# Fitting a nanobody to a helical patch of ClpS

How do you cover a greasy surface that has charges mixed into it? That is the problem at this site on ClpS, the Clp protease adapter protein from Gammaproteobacteria. Its helices present flexible methionines and aromatic rings alongside acidic side chains, and a binder has to accommodate them all.

Here is the target: MNDSTFSDPEQQEDLAVEELEEQVKPPPLYRVVIMNDDYTPMEFVVHVLETFFGMDFDKAYRIMMTVHTTGKGVVGMYPKDIAETKSEQVNSYARQNGHPLLTTVEKTE

And here is our starting binder, a nanobody: QVQLQESGGGLVQAGGSLRLSCAASGSISSSSFLTWYRQAPGKQREWVATMMGSGRKQYASSVEGRFTLSRDNAKNTVYLQMNSLKPEDTAVYYCNLLQDFEQYWGQGTQVTVSS

This is the structural model for those sequences.
């Protein structure tokens, strides 16, 4: 990605060098994973996917079926703090509505 | 075990209307999805619309505003009212029921829209 806001016209070998040892490393991404269970209504799972992960209905429906078929499904990838927040929001929302639906957060590798 | 029977297909002029029916052999639960798909020759099956057991409805953007889902719980039947039909709507229309984590398919009904 070209970042035109970062142009370094500064001195390259200056003793008062503001040269930092900067390693461009993207933040590690974490997967939010939705777990299958036999009690949460399928329609609630679709609703969660639409509401918390921005999926349109067709995608949410397909992911819900994948979760049922394989036991779990990845529903998003985010920096750690965001992934944890989304997972906590979903789990709390499910409990508020009387459902055992569980999401977890996994580090990508 | 649920059996599904589609009906209501046929030949219609562009701009016309048809009503498809999907009749289920047993009760459709409040946690089910009844979905219409369509498949034109040589194309992948396309999602058209879904009626959820709660009564919530969703439509593909290509049909929204022209197609309307409704149901008759006493007859265990979901209807797809198709208005302002276009030649592009020509396909075999299938109903699918997802209930208790099982999928059931009808045999399909042909819809042909002539110009």
């Amino acid at each position: 990605m070209n970042d035109s806001t970062f142009s370094d016209p500064e001195q390259q070998e200056d003793l008062a060098v503001e040269e930092l040892e900067e390693q461009v490393k993207p933040p590690p991404l974490y997967r939010v994973v939705i777990m299958n269970d036999d009690y949460t209504p399928m329609e609630f799972v679709v609703h969660v996917l639409e509401t918390f992960f921005g999926m349109d209905f067709d995608k949410a429906y397909r992911i819900m079926m994948t979760v049922h078929t394989t036991g779990k499904g990845v529903v998003g990838m985010y920096p750690k703090d965001i992934a944890e927040t989304k997972s906590e929001q979903v789990n709390s929302y499910a409990r508020q509505n009387g459902h055992p639906l569980l999401t977890t957060v996994e580090k990508t590798e | 075990q649920v059996q599904l029977q589609e009906s209501g297909g046929g030949l219609v002029q562009a701009g016309g209307s048809l009503r498809l029916s999907c009749a289920a052999s047993g009760s459709i639960s409040s946690s089910s999805f009844l979905t219409w798909y369509r498949q034109a020759p040589g194309k992948q099956r396309e999602w058209v619309a879904t009626m959820m057991g709660s009564g919530r409805k969703q439509y593909a953007s290509s049909v929204e505003g022209r197609f309307t889902l409704s149901r008759d719980n006493a007859k265990n039947t979901v209807y797809l009212q198709m208005n302002s039909l276009k030649p592009e709507d020509t396909a075999v229309y299938y109903c699918n029921l997802l209930q208790d984590f099982e999928q059931y398919w009808g045999q399909g009904t042909q819809v042909t829209v002539s110009s």

Every structure and binding outcome here is a computational estimate, and none has been measured. Numbering runs sequentially along each chain, without an antibody scheme.

At the start, the binder's Phe33, in CDR1, lies among the target's Met42, Glu43, Val46, Phe57, Tyr61 and Met64. CDR2 and framework Trp47 gather around target Phe57, while CDR3 reaches target Met42, Tyr61, Met65 and His68. Substitutions are always in the binder, and each mutant is built on and compared with the best design so far, the incumbent.

## Phenylalanine 33 to valine, glutamine 103 to phenylalanine

We begin with central Phe33 and with Gln103, which rests against target Met65. Valine and phenylalanine in their places are a probable impairment, and a large one. The mutant has no reliable placement on the target. Shrinking residue 33 may leave a cavity, but either substitution could contribute.

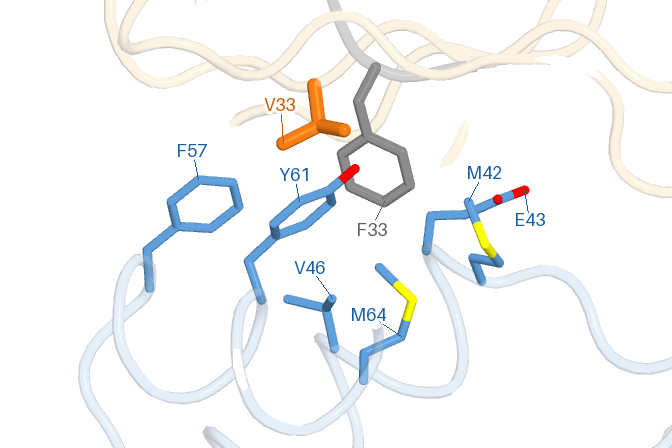
Phenylalanine 33 to valine near target Met42, Val46 and Tyr61, with the old side chain gray, the new one orange and target residues blue. Each close-up shows one of several predicted models, with close polar atoms joined by dashes; only those that persist from model to model count as bonds in the text.

## Phenylalanine 101 to tyrosine

Phe101, in CDR3, touches target Met42 and His68. Against the incumbent, tyrosine here likely wins on binding, and we carry it forward. Its partners stay the same, so contacts alone don't explain the gain. Perhaps the hydroxyl suits a partly polar edge while the ring still covers the methionine.

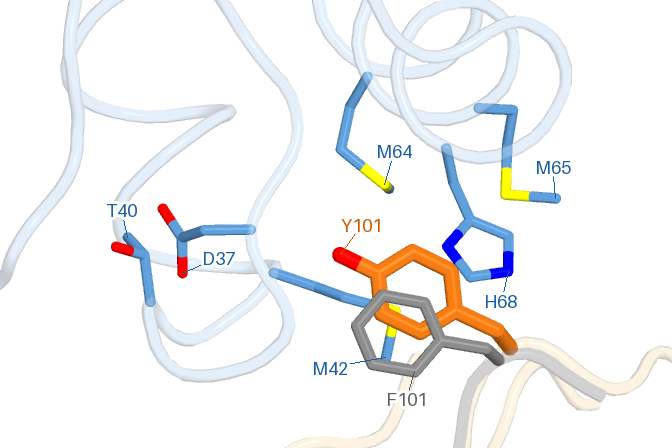
Phenylalanine 101 to tyrosine, with target Asp37, Thr40, Met42 and His68.

## Phenylalanine 33 to tryptophan, tyrosine 101 to glutamine

Now the central ring grows, and the ring beside target Met42 and His68 becomes an amide. Here's what that does: it lowers predicted affinity. No dependable pose emerges, so we cannot distinguish crowding at 33 from lost aromatic surface at 101.

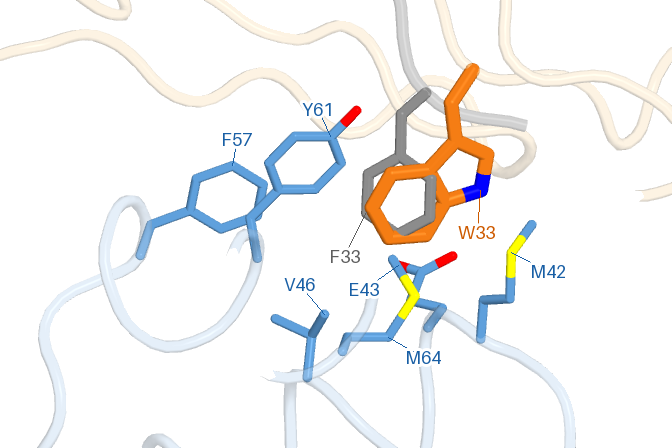
Phenylalanine 33 to tryptophan among target Met42, Val46, Phe57 and Tyr61.

## Phenylalanine 33 to tyrosine, tyrosine 101 to methionine

Take the same two residues, both touching target Met42, and give one a hydroxyl and the other a flexible chain. Predicted binding is far worse than the incumbent's. The placement is again uncertain, and hydrophobic methionine at 101 is not enough to sustain this combination.

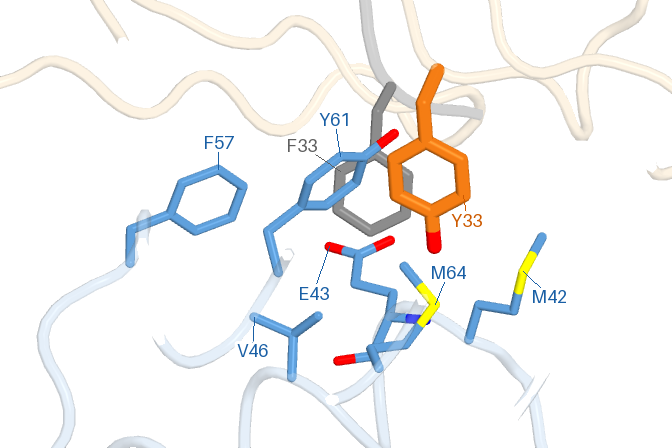
Phenylalanine 33 to tyrosine among target Met42, Glu43, Val46 and Met64.

## Serine 31 to valine, phenylalanine 33 to histidine

Ser31, in CDR1, only grazes target Met42, while Phe33 sits in the middle of the patch. Valine and histidine here make for a probable severe impairment. The model finds no convincing arrangement. A polar ring may be costly among nonpolar neighbours, though valine's share is unknown.

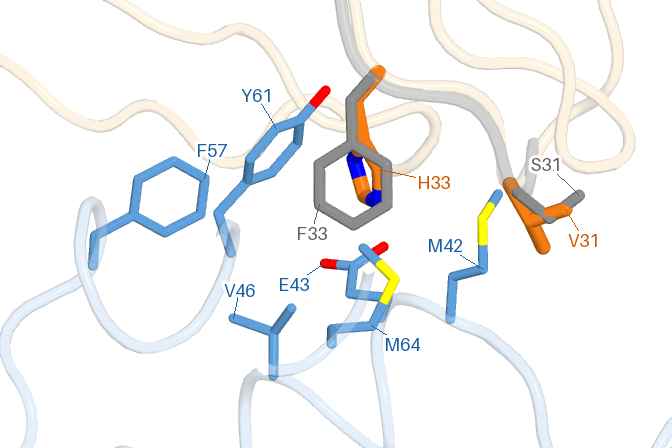
Serine 31 to valine and phenylalanine 33 to histidine, overlaid on the earlier pose with target Met42, Val46 and Tyr61.

## Glycine 53 to tyrosine, glutamine 58 to histidine

Over in CDR2, Gly53 has no lasting partner, and Gln58 leans on target Phe57. Against the incumbent, this pair likely wins on binding, so both substitutions stay.

Tyr53 just brushes target Glu43, and His58 keeps the Phe57 contact, perhaps benefiting from ring meeting ring. The binder's Met52 gains target Val46 and Tyr101 gains Met65, while Phe33 loses Phe57. Neither substitution can claim sole credit.

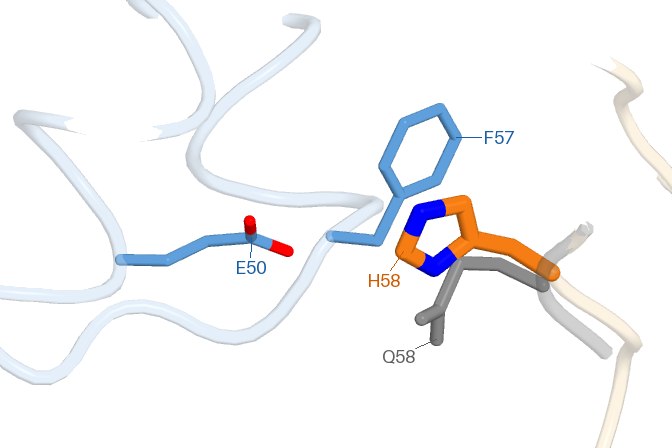
Glutamine 58 to histidine, with target Glu50 and Phe57.

## Phenylalanine 33 to leucine

Phe33 now touches target Met42, Glu43, Val46, Tyr61 and Met64. What does leucine alone do? It sharply lowers predicted affinity. There is no trustworthy pose to inspect, but the result suggests that being hydrophobic is insufficient: a branched chain probably cannot fill the space of a flat ring.

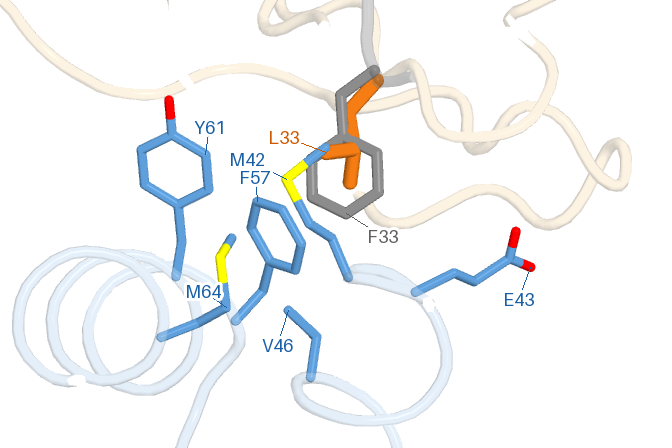
Phenylalanine 33 to leucine among target Met42, Val46, Tyr61 and Met64.

## Phenylalanine 33 to tyrosine

Starting from those same contacts, we add only a hydroxyl. Computed binding is much worse than the incumbent's. Tyr33 hydrogen-bonds to the backbone of target Met42 and Glu43 and still touches Tyr61, but it loses Val46 and Met64. Satisfying the hydroxyl apparently pulls the ring from its nonpolar seat, so a new hydrogen bond can cost more than it earns.

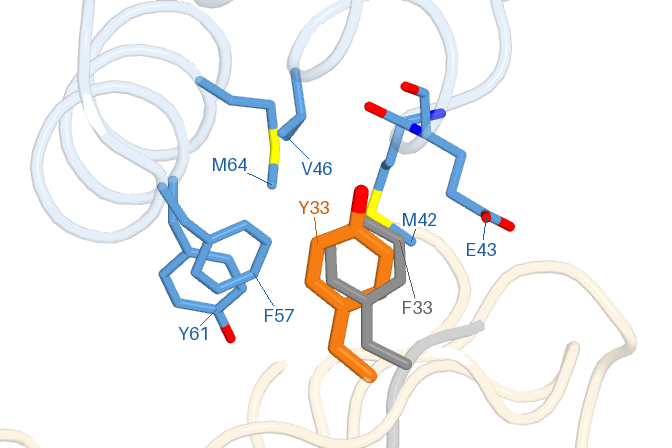
Phenylalanine 33 to tyrosine, with target Met42, Glu43, Val46 and Met64.

## Phenylalanine 33 to valine

Next, the ring reaching from target Val46 to Met64 becomes a short branched group. Valine on its own is a probable major impairment. It keeps only target Met42 and Tyr61, and the binder shifts. CDR2 gains contacts with those two residues while CDR3 loses some, as though the interface were tilting to fill a gap.

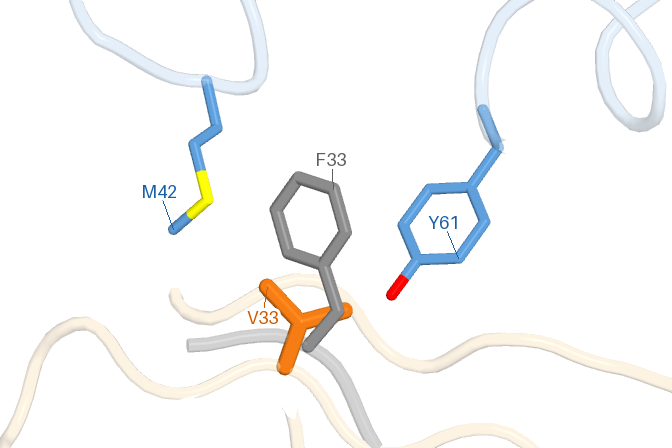
Phenylalanine 33 to valine beside target Met42 and Tyr61, with the old binder superimposed on the new pose.

## Serine 54 to arginine, tyrosine 101 to tryptophan

Ser54, in CDR2, hydrogen-bonds to target Glu43, and Tyr101 lies against target Met42, Met64, Met65 and His68. Against the incumbent, enlarging both likely loses on binding, by a wide margin. Arg54 hardly reaches Glu43 despite its opposite charge, and Trp101 misses Met65. Charge and bulk seem of little use without the geometry to match, though we can't divide the blame.

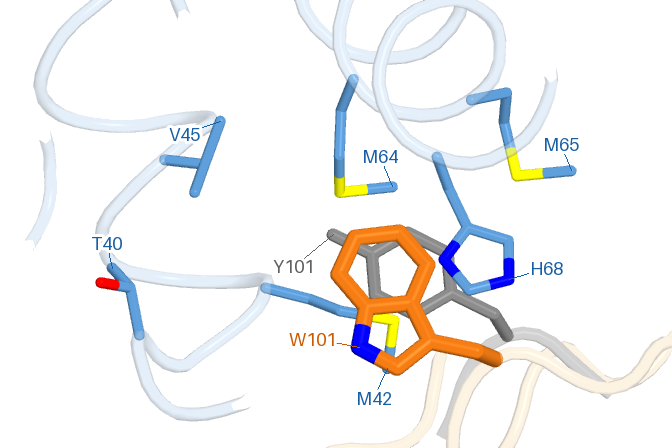
Tyrosine 101 to tryptophan, with target Met42, Met64, Met65 and His68.

## Histidine 58 to glutamine, tyrosine 101 to phenylalanine

His58 touches target Phe57, and Tyr101 touches the target's methionines and His68. Here's what restoring both starting residues does: it reduces expected affinity. Gln58 still meets Phe57, but Phe101 lacks Met65. The loss fits the earlier preference for tyrosine, leaving histidine's own worth unresolved.

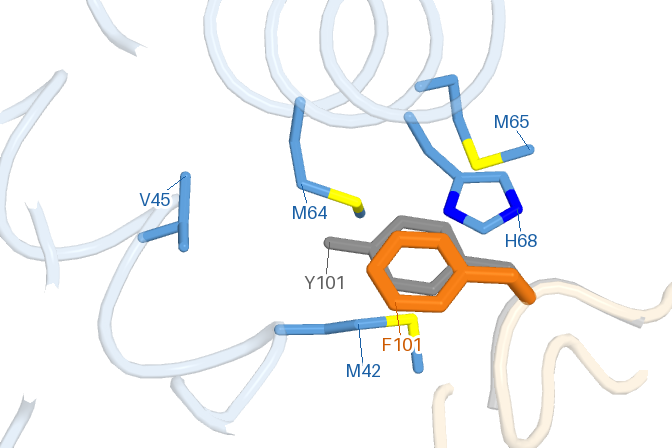
Tyrosine 101 to phenylalanine, with target Met42, Met64, Met65 and His68.

## Serine 31 to tyrosine, serine 54 to tyrosine

Ser31 skims target Pro41 and Met42, while Ser54 holds its hydrogen bond to target Glu43. With tyrosine at both positions, modelled binding falls far below the incumbent's. Tyr31 only grazes Met42, and Tyr54 finds no consistent partner. The mutant seems to surrender a polar contact for rings that cover almost nothing.

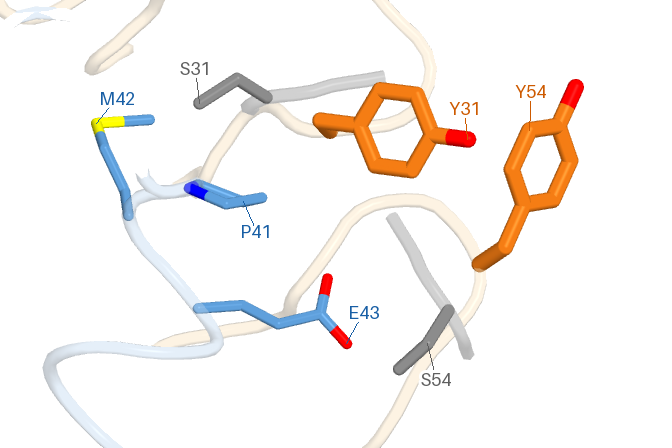
Serine 31 to tyrosine and serine 54 to tyrosine, with target Pro41, Met42 and Glu43.

## Arginine 56 to threonine, histidine 58 to threonine

Arg56, in CDR2, paired with target Glu50 at the start and now forms a salt bridge with Glu43. His58 rests on target Phe57. Threonine at both is a probable impairment. Thr58 retains Phe57, but Thr56 scarcely meets Glu43. Losing the charge pair is a plausible cause, as is losing the ring at 58.

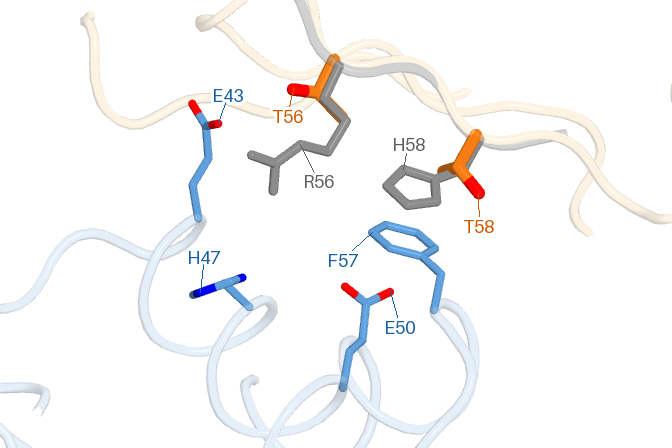
Arginine 56 to threonine and histidine 58 to threonine, with target Glu43, Glu50 and Phe57.

## Tyrosine 101 to phenylalanine

Here only the hydroxyl goes, from the ring touching target Met42, Met64, Met65 and His68. Against the incumbent, phenylalanine likely loses on binding. All those contacts survive, so the reason remains unclear. Still, the predictions now prefer tyrosine in two different backgrounds.

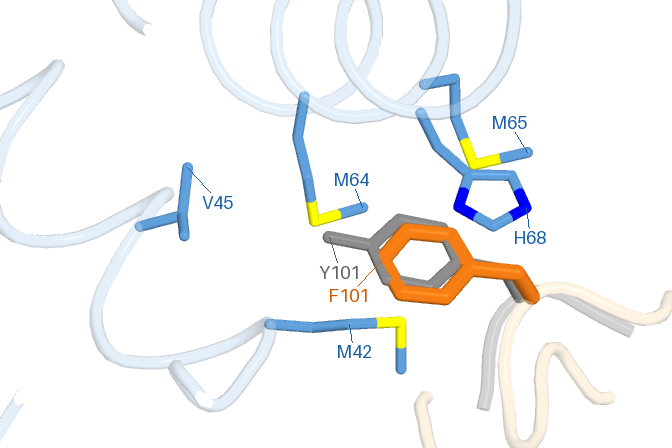
Tyrosine 101 to phenylalanine beside target Met42, Met64, Met65 and His68.

## Serine 31 to aspartate, methionine 52 to leucine

Ser31 lightly touches target Pro41 and Met42, and Met52, in CDR2, contacts target Glu43, Val46 and Phe57. Here's what this pair does: it raises predicted affinity, giving us a new incumbent.

Asp31 settles against Pro41 and Met42 and hydrogen-bonds to the backbone of Met42 and Glu43. Backbone NH groups at the start of a helix make good partners for a carboxylate, which may outweigh repulsion from nearby Glu43. Leu52 gives up Val46, while Phe33 regains Phe57. Either substitution, or both, could supply the gain.

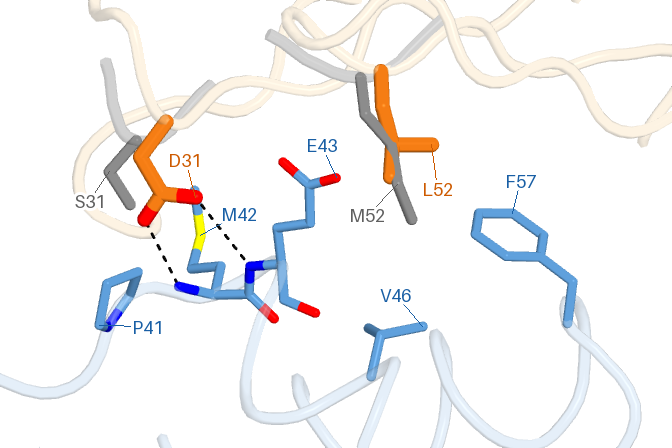
Serine 31 to aspartate and methionine 52 to leucine, with target Pro41, Met42, Glu43 and Phe57.

## Aspartate 31 to alanine, phenylalanine 33 to tyrosine

Asp31 holds the target backbone, and Phe33 has all its original partners. After these substitutions, predicted binding is far weaker than the incumbent's. Ala31 makes no lasting contact. Tyr33 bonds to the backbone of target Glu43 but loses Val46, Phe57 and Met64. Because that tyrosine is already costly alone, we cannot size aspartate's contribution.

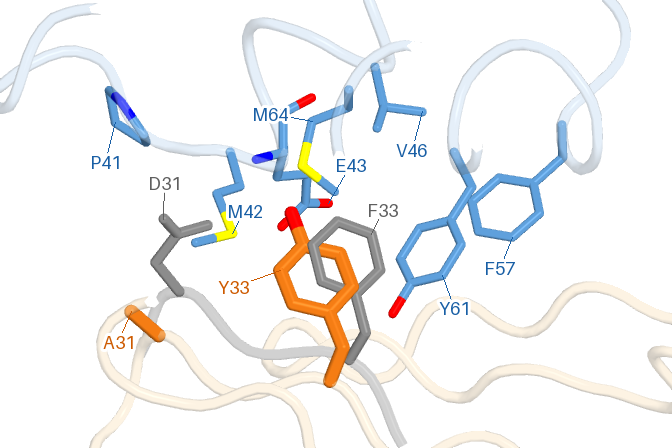
Aspartate 31 to alanine and phenylalanine 33 to tyrosine, with target Pro41, Met42, Glu43 and Val46.

## Phenylalanine 33 to histidine, tyrosine 101 to serine

Phe33 and Tyr101 both touch target Met42 and Met64. Making them smaller and more polar is a probable impairment, and a heavy one. The complex cannot be modelled with confidence, perhaps because too little nonpolar surface remains to cover the methionines.

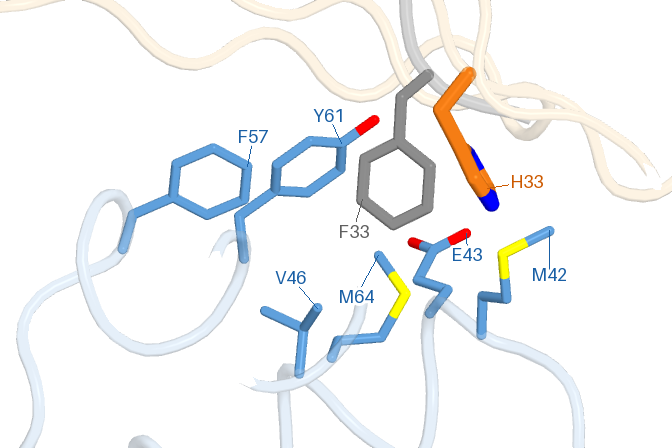
Phenylalanine 33 to histidine among target Met42, Phe57, Tyr61 and Met64.

## What this target wants

The best design carries Asp31, Leu52, Tyr53, His58 and Tyr101. Its interface is confidently modelled, and it is predicted to bind far better than the start.

Its sequence is: QVQLQESGGGLVQAGGSLRLSCAASGSISSDSFLTWYRQAPGKQREWVATMLYSGRKHYASSVEGRFTLSRDNAKNTVYLQMNSLKPEDTAVYYCNLLQDYEQYWGQGTQVTVSS

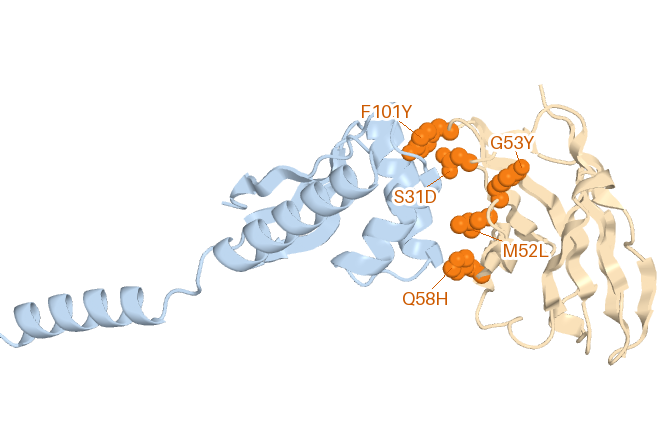
The final complex, with the target pale blue, the binder pale orange and side chains that differ from the start as orange spheres.

Above all, the predictions favor phenylalanine at binder position 33, a flat nonpolar ring among target Met42, Val46, Phe57, Tyr61 and Met64. At 101 they favor tyrosine, against the methionines and His68. Binder Leu98 covers target Met42, Tyr61 and Met65, while Trp47, Thr50, Leu52 and His58 surround target Phe57, although none of these is tested alone.

At the rim, the predictions favor short polar side chains: Asp31 at the target backbone and Ser54 at target Glu43. That evidence comes from paired substitutions, as does the case for Tyr53 and for Arg56, whose salt bridge is not evident in the final model.

Avoid leucine, valine or tyrosine at 33, and treat histidine and tryptophan there as poor bets. Be wary of bulk at 54 and of giving up tyrosine at 101. Above the level of any single residue, the predictions favor adding polar groups around the edge while keeping the centre snug and nonpolar.